# Nanobody replacements against a Tlp homolog

The starting design is a 121-residue nanobody that rests all three CDR loops on a helical surface of its target, the Protein Tlp homolog from Eubacteriales.

Target sequence: MDINMKQTKNPDNRVAEEERVKTKINKTMHNAEVANEILEKTNDDLLKKRLIEKNSRRQDAVRKMKEEIDEDKT

Starting design: QVQLQESGGGLEQPGGSLRLSCATSGVISFINNIGWYRQAPGKQRELVATFIFRVIIKYADFVEGRFTISRDNAKNTVYLQMNGLRPEDTAVYYCHAQRWNPGRYSFDNYWGQGTQVTVSS

Predicted starting complex, target first:
Amino acid sequence: MDINMKQTKNPDNRVAEEERVKTKINKTMHNAEVANEILEKTNDDLLKKRLIEKNSRRQDAVRKMKEEIDEDKT
Amino acid sequence: QVQLQESGGGLEQPGGSLRLSCATSGVISFINNIGWYRQAPGKQRELVATFIFRVIIKYADFVEGRFTISRDNAKNTVYLQMNGLRPEDTAVYYCHAQRWNPGRYSFDNYWGQGTQVTVSS
């Protein structure tokens, strides 16, 4: 059994994980902007409510993901 | 660059009203989040009301329905209508804006100079 398969402290894994998080941040912001464009044009009150709630969560998610990168302190 | 200029502060009696304005430089649609913070003497700056992602509105609990945030995109201006003023609303009110910076993966922050609101008996 390879004990090392359970845990790795390889710097390459950390860099790849950071880049994955950065990509998710930018995609989340893009999705928020698309939702804003819909919100500005729609008369559908249920759709508005759902998009408002989702964009509120998106802002929180972006802030938390950025904090995770900053805690790495490379 | 985002420049913010507040106006509309002043002296008011309890129960009175004031309307604050924040004029923005440039096109307000490029600003993701914009709203109002306040700072009373000896206290930390605190959120009052803000637009999030241009269309979502958030109020601090202490507002209790007394204040209304609004915007006029044609004038690149955000407003805070303050009704039912109380002495504890006495503070400097700051306009605050955030614009997304994809290269930094975060918002850039912009602050106005502030406008004094004083509510006295």
């Amino acid at each position: 059994m390879d004990i090392n398969m359970k845990q790795t402290k390889n710097p390459d894994n950390r860099v790849a994980e950071e880049e994955r998080v950065k990509t998710k941040i930018n995609k989340t912001m893009h999705n928020a902007e698309v939702a804003n464009e819909i919100l500005e044009k729609t008369n559908d009150d249920l759709l508005k409510k759902r998009l408002i709630e989702k964009n509120s969560r998106r802002q929180d998610a972006v802030r938390k993901m950025k904090e995770e990168i900053d805690e790495d302190k490379t | 660059q985002v420049q913010l200029q507040e106006s509309g502060g002043g002296l008011e009696q309890p129960g009175g009203s004031l309307r604050l304005s924040c004029a923005t430089s440039g096109v307000i649609s490029f600003i993701n989040n914009i709203g109002w913070y306040r700072q009373a003497p000896g206290k930390q700056r605190e959120l009052v009301a803000t637009f999030i992602f241009r269309v979502i509105i958030k109020y601090a609990d202490f507002v209790e329905g007394r204040f209304t945030i609004s915007r006029d995109n044609a004038k690149n201006t955000v407003y805070l209508q303050m009704n039912g003023l109380r002495p504890e609303d006495t503070a400097v009110y700051y306009c605050h804006a955030q614009r997304w910076n994809p290269g930094r993966y975060s918002f850039d922050n912009y602050w106005g100079q502030g406008t004094q609101v004083t509510v006295s008996s």

All structures and binding changes here are computational predictions, not measurements. Numbering is sequential along each chain, not an antibody scheme.

In CDR1, N32 and N33 hydrogen-bond to target E33 and Q59, respectively. In CDR2, F53 lies against target M29, A32, N55 and Q59, while R54 forms salt bridges with target E33 and E40. CDR3 sets three aromatics, W100, Y105 and F107, along the target from K22 to M29.

Each variant is built on and compared with the incumbent, the best design so far.

## 1. Q98→E

Q98 in CDR3 has no steady target contact. With glutamate there, the variant ranks higher and becomes the incumbent. E98 forms a salt bridge with target R63, which binder F107 now also touches. Charge pairing is the likely benefit.

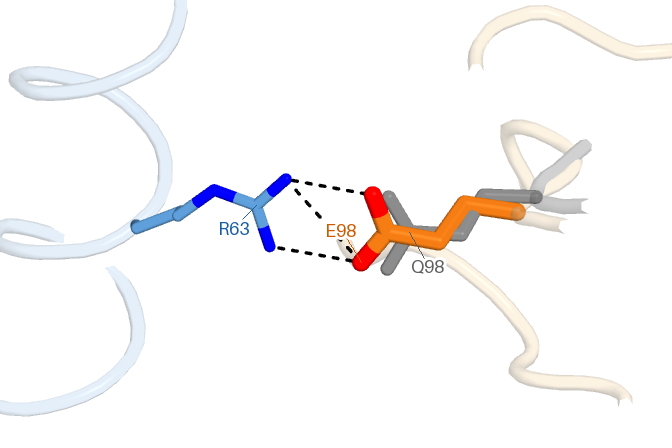
Q98→E beside target R63, with the old side chain gray, the new one orange and target residues blue. These views use one predicted model apiece and draw its polar contacts as dashes; the text follows the consensus of the predictions, so the two can differ.

## 2. W100→F

W100 lies against target I25, M29 and V62. Phenylalanine brings a predicted loss. The pose shifts, F100 leaves target I25, and binder F53 loses target M29 and A32. New contacts elsewhere apparently do not compensate.

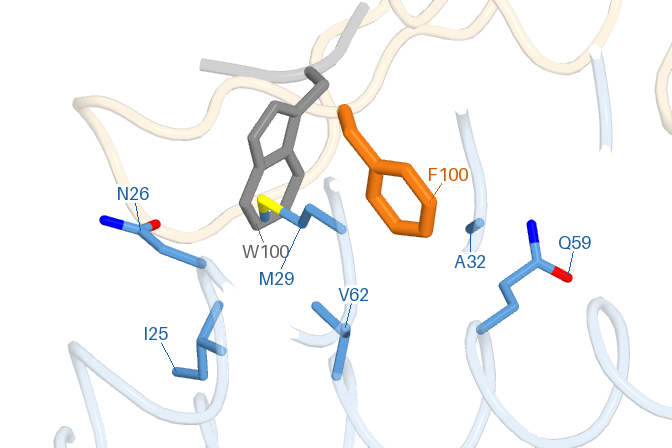
W100→F with target I25, M29, A32, Q59 and V62.

## 3. F107→L

F107 contacts target M29, Q59 and R63. With leucine, predicted binding is greatly reduced. No reliable pose emerges, though the broad aromatic ring may provide packing that leucine cannot.

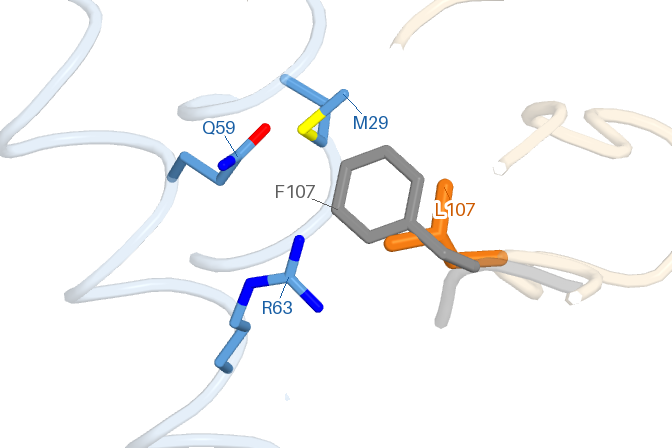
F107→L laid onto the earlier pose, with target M29, Q59 and R63.

## 4. E98→Y

E98 pairs with target R63. The tyrosine variant ranks far lower and cannot be placed with confidence. Lost charge and added bulk may both contribute.

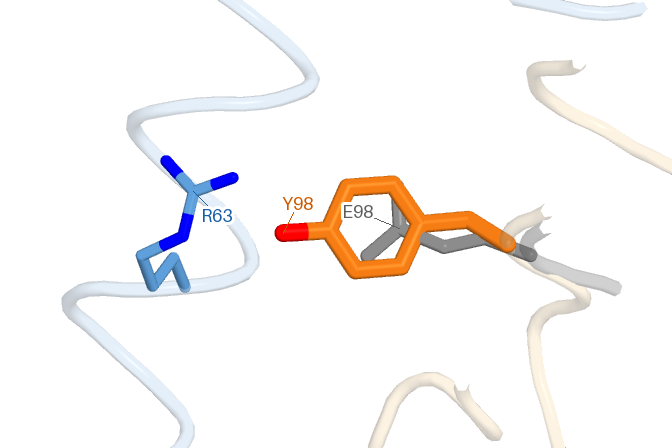
E98→Y beside target R63.

## 5. Y105→E

Y105 touches target K22, I25, N26 and K66. Glutamate gives a predicted gain and is kept. E105 retains only target K22, but the pose shifts and binder F30 meets target M29 and E33. The benefit may come from this CDR1 contact or from placing an acid near lysine.

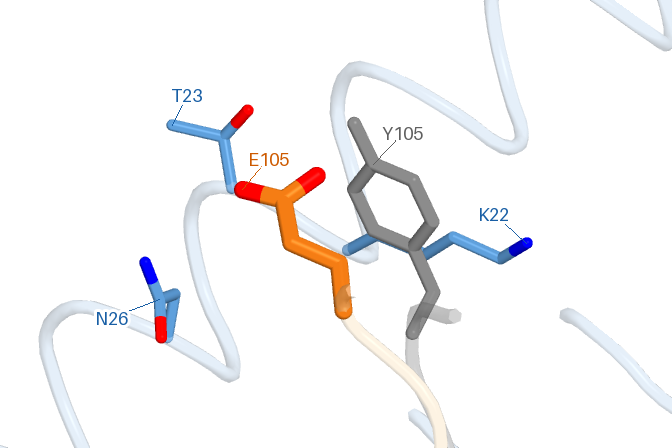
Y105→E with target K22, T23 and N26, the old binder laid onto the new pose.

## 6. F30→I and R54→L

F30 contacts target M29, H30 and E33, while R54 bridges target E33 and E40. Together the replacements are predicted to destabilize the complex severely. I30 finds no steady partner and L54 only grazes target N36. Either loss could be responsible.

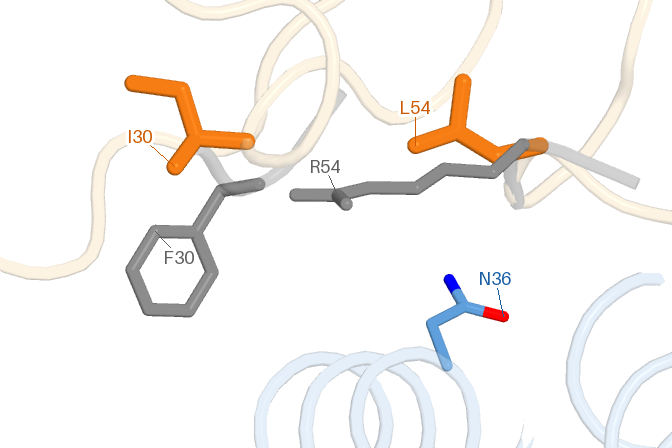
F30→I and R54→L with target N36, the old binder laid onto the new pose.

## 7. R54→S, V55→I and I56→L

In CDR2, R54 pairs with the two target glutamates, V55 touches target I52, and I56 touches target S56. The combination ranks lower. I55 adds target L39 and L56 keeps its predecessor's contact, but S54 makes no salt bridges, which probably outweighs the extra packing.

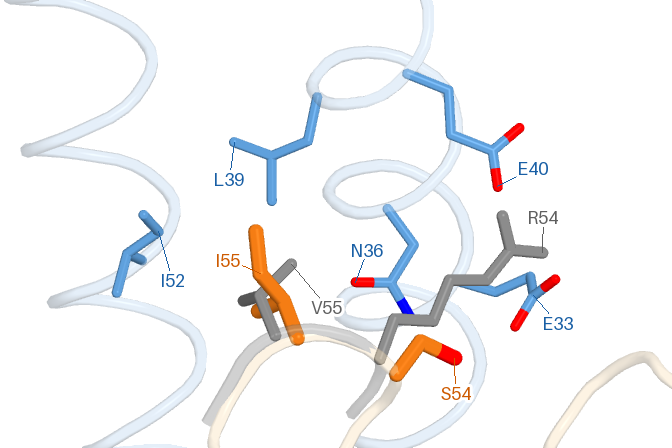
V55→I and R54→S with target E33, N36, L39, E40 and I52.

## 8. S29→G, N32→H and P102→S

The old contacts are faint: S29 with target E33, N32 with target M29 and K66, and P102 with target N26. The set is expected to hurt. H32 settles against target M29 while binder F30 loses contacts with target M29 and E33, suggesting an unfavorable CDR1 rearrangement.

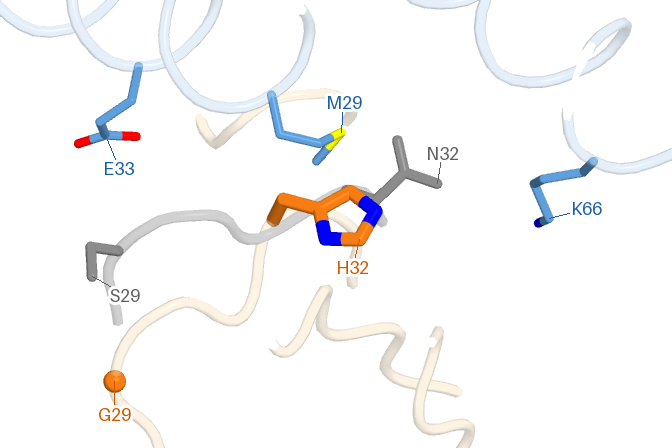
N32→H and S29→G with target M29, E33 and K66.

## 9. F53→W, W100→F and E105→Y

F53 touches target M29, A32, N55, R58 and Q59; W100 touches target I25, N26 and M29; E105 touches target K22. Predicted binding is improved, and all three replacements carry forward.

In a shifted pose, W53 lies along target N55, S56 and Q59 and hydrogen-bonds to S56, which a phenylalanine ring cannot do. F100 rests on target M29, and Y105 regains its original contacts. Earlier comparisons favored W100 and E105, so W53 or the new pose may change what suits CDR3, but no replacement is isolated.

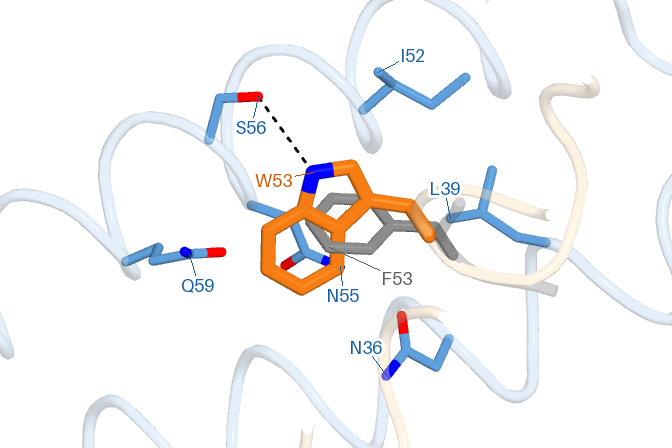
F53→W with target N55, S56 and Q59, the old binder laid onto the new pose.

## 10. R54→L

R54 bridges target E33 and E40 and leans on target N36. Leucine produces a predicted loss. It still touches target E40, but the salt bridges vanish, as does binder N32's hydrogen bond to target N36. This acidic patch appears to favor a positive charge.

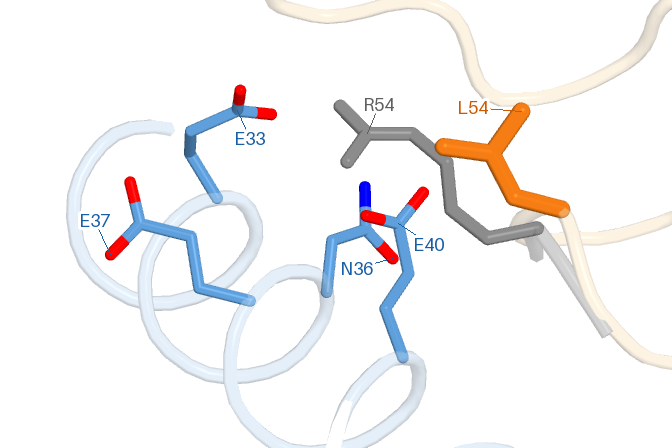
R54→L with target E33, N36, E37 and E40.

## 11. F30→H

F30 rests on target M29 and E33, with a backbone hydrogen bond to the latter. Histidine ranks lower. It holds no steady contact, and binder N32 and W53 lose their hydrogen bonds. A smaller, more polar ring probably suits the methionine less well.

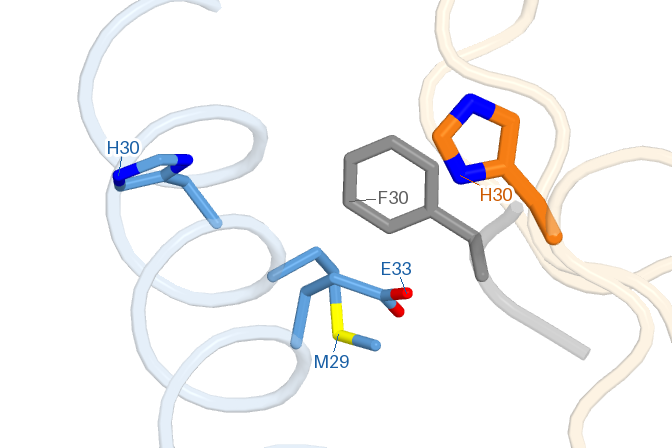
F30→H with target M29, H30 and E33.

## 12. F30→K

Lysine replaces the same ring beside target M29 and E33. The predicted loss is large. K30 does not engage the target, despite the glutamate there, and the same hydrogen bonds disappear. Hydrophobic packing seems to matter more than charge here.

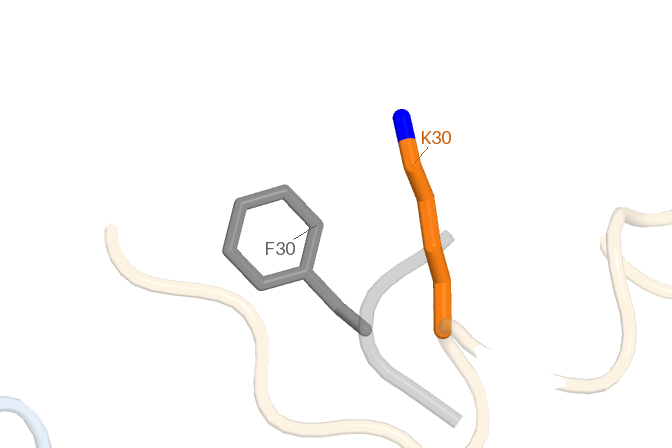
F30→K, the old binder laid onto the new pose, with no target residue close enough to draw.

## 13. I56→L and G103→S

I56 touches target I52, while G103 in CDR3 has no steady partner. The pair is predicted to stabilize the complex and joins the incumbent. L56 still touches target I52 and S103 remains unengaged, so these contacts do not explain the gain.

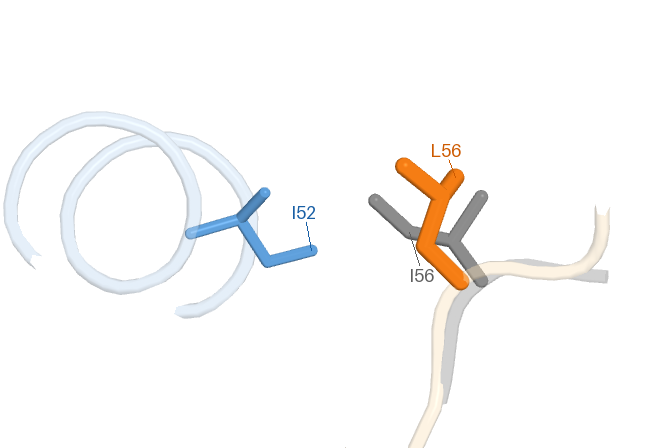
I56→L beside target I52.

## 14. F30→D, L56→M and F107→L

F30 contacts target M29 and E33, L56 contacts target I52, and F107 spans target M29, Q59, V62 and R63. This variant ranks far lower and has no dependable pose. F107→L was already costly alone, and D30 may repel target E33, but their shares cannot be separated.

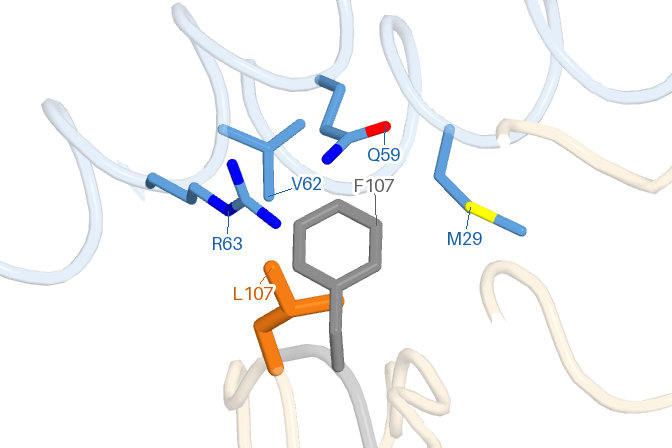
F107→L with target M29, Q59, V62 and R63.

## 15. W53→Y, L56→V and E98→N

W53 hydrogen-bonds to target S56, L56 touches target I52, and E98 engages target Q59 and R63. Predicted binding is reduced. Y53 and V56 keep similar contacts, whereas N98 merely brushes target R63, making the lost salt bridge a plausible cause.

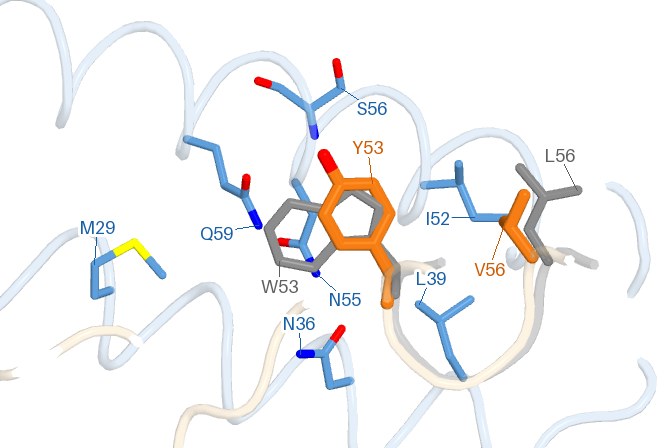
W53→Y and L56→V with target I52, N55, S56 and Q59.

## 16. R54→T, F100→Y and S106→Y

R54 bridges target E33 and E40, F100 covers target I25, N26 and M29, and S106 grazes target K66. These replacements are expected to hurt. T54, Y100 and Y106 hydrogen-bond to target N36, N26 and R63, respectively. That apparently fails to offset losing the salt bridges and the hydrogen bonds from binder N32 and W53.

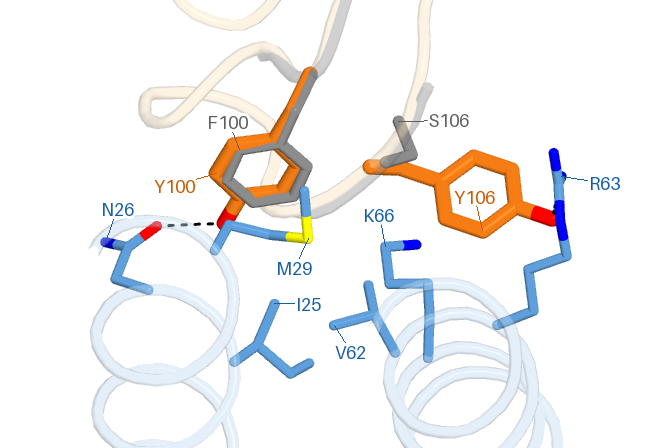
F100→Y and S106→Y with target I25, N26, M29, R63 and K66.

## The resulting design and what the target favors

Variant 13 is the best overall and ranks far higher than the start. It carries F53→W, I56→L, Q98→E, W100→F and G103→S.

Final design: QVQLQESGGGLEQPGGSLRLSCATSGVISFINNIGWYRQAPGKQRELVATFIWRVLIKYADFVEGRFTISRDNAKNTVYLQMNGLRPEDTAVYYCHAERFNPSRYSFDNYWGQGTQVTVSS

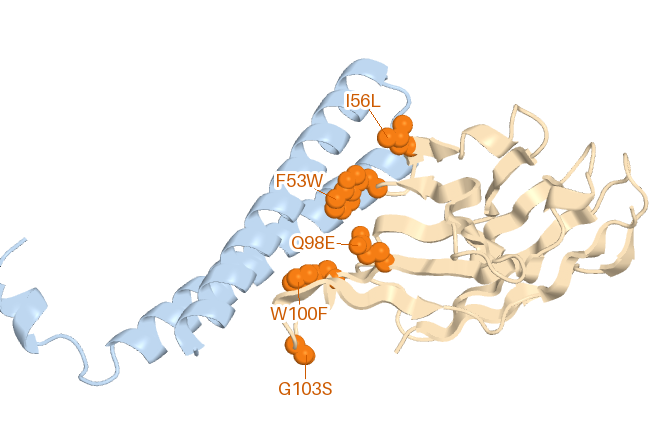
The final complex, with the target pale blue, the binder pale orange and side chains that differ from the start as orange spheres.

The predictions favor aromatic binder residues F30, F100 and F107 around target M29, flanked by complementary charges: binder R54 for target E33 and E40, and binder E98 for target R63. In the best pose, binder W53 packs and hydrogen-bonds at target S56, while aliphatic V55 and L56 cover the patch at target L39 and I52. Preferences at binder positions 100 and 105 appear to depend on the pose.

The predictions disfavor polar or charged side chains at binder position 30, leucine at 107, and neutral residues at 54 or 98, even when the variant gains packing or hydrogen bonds elsewhere.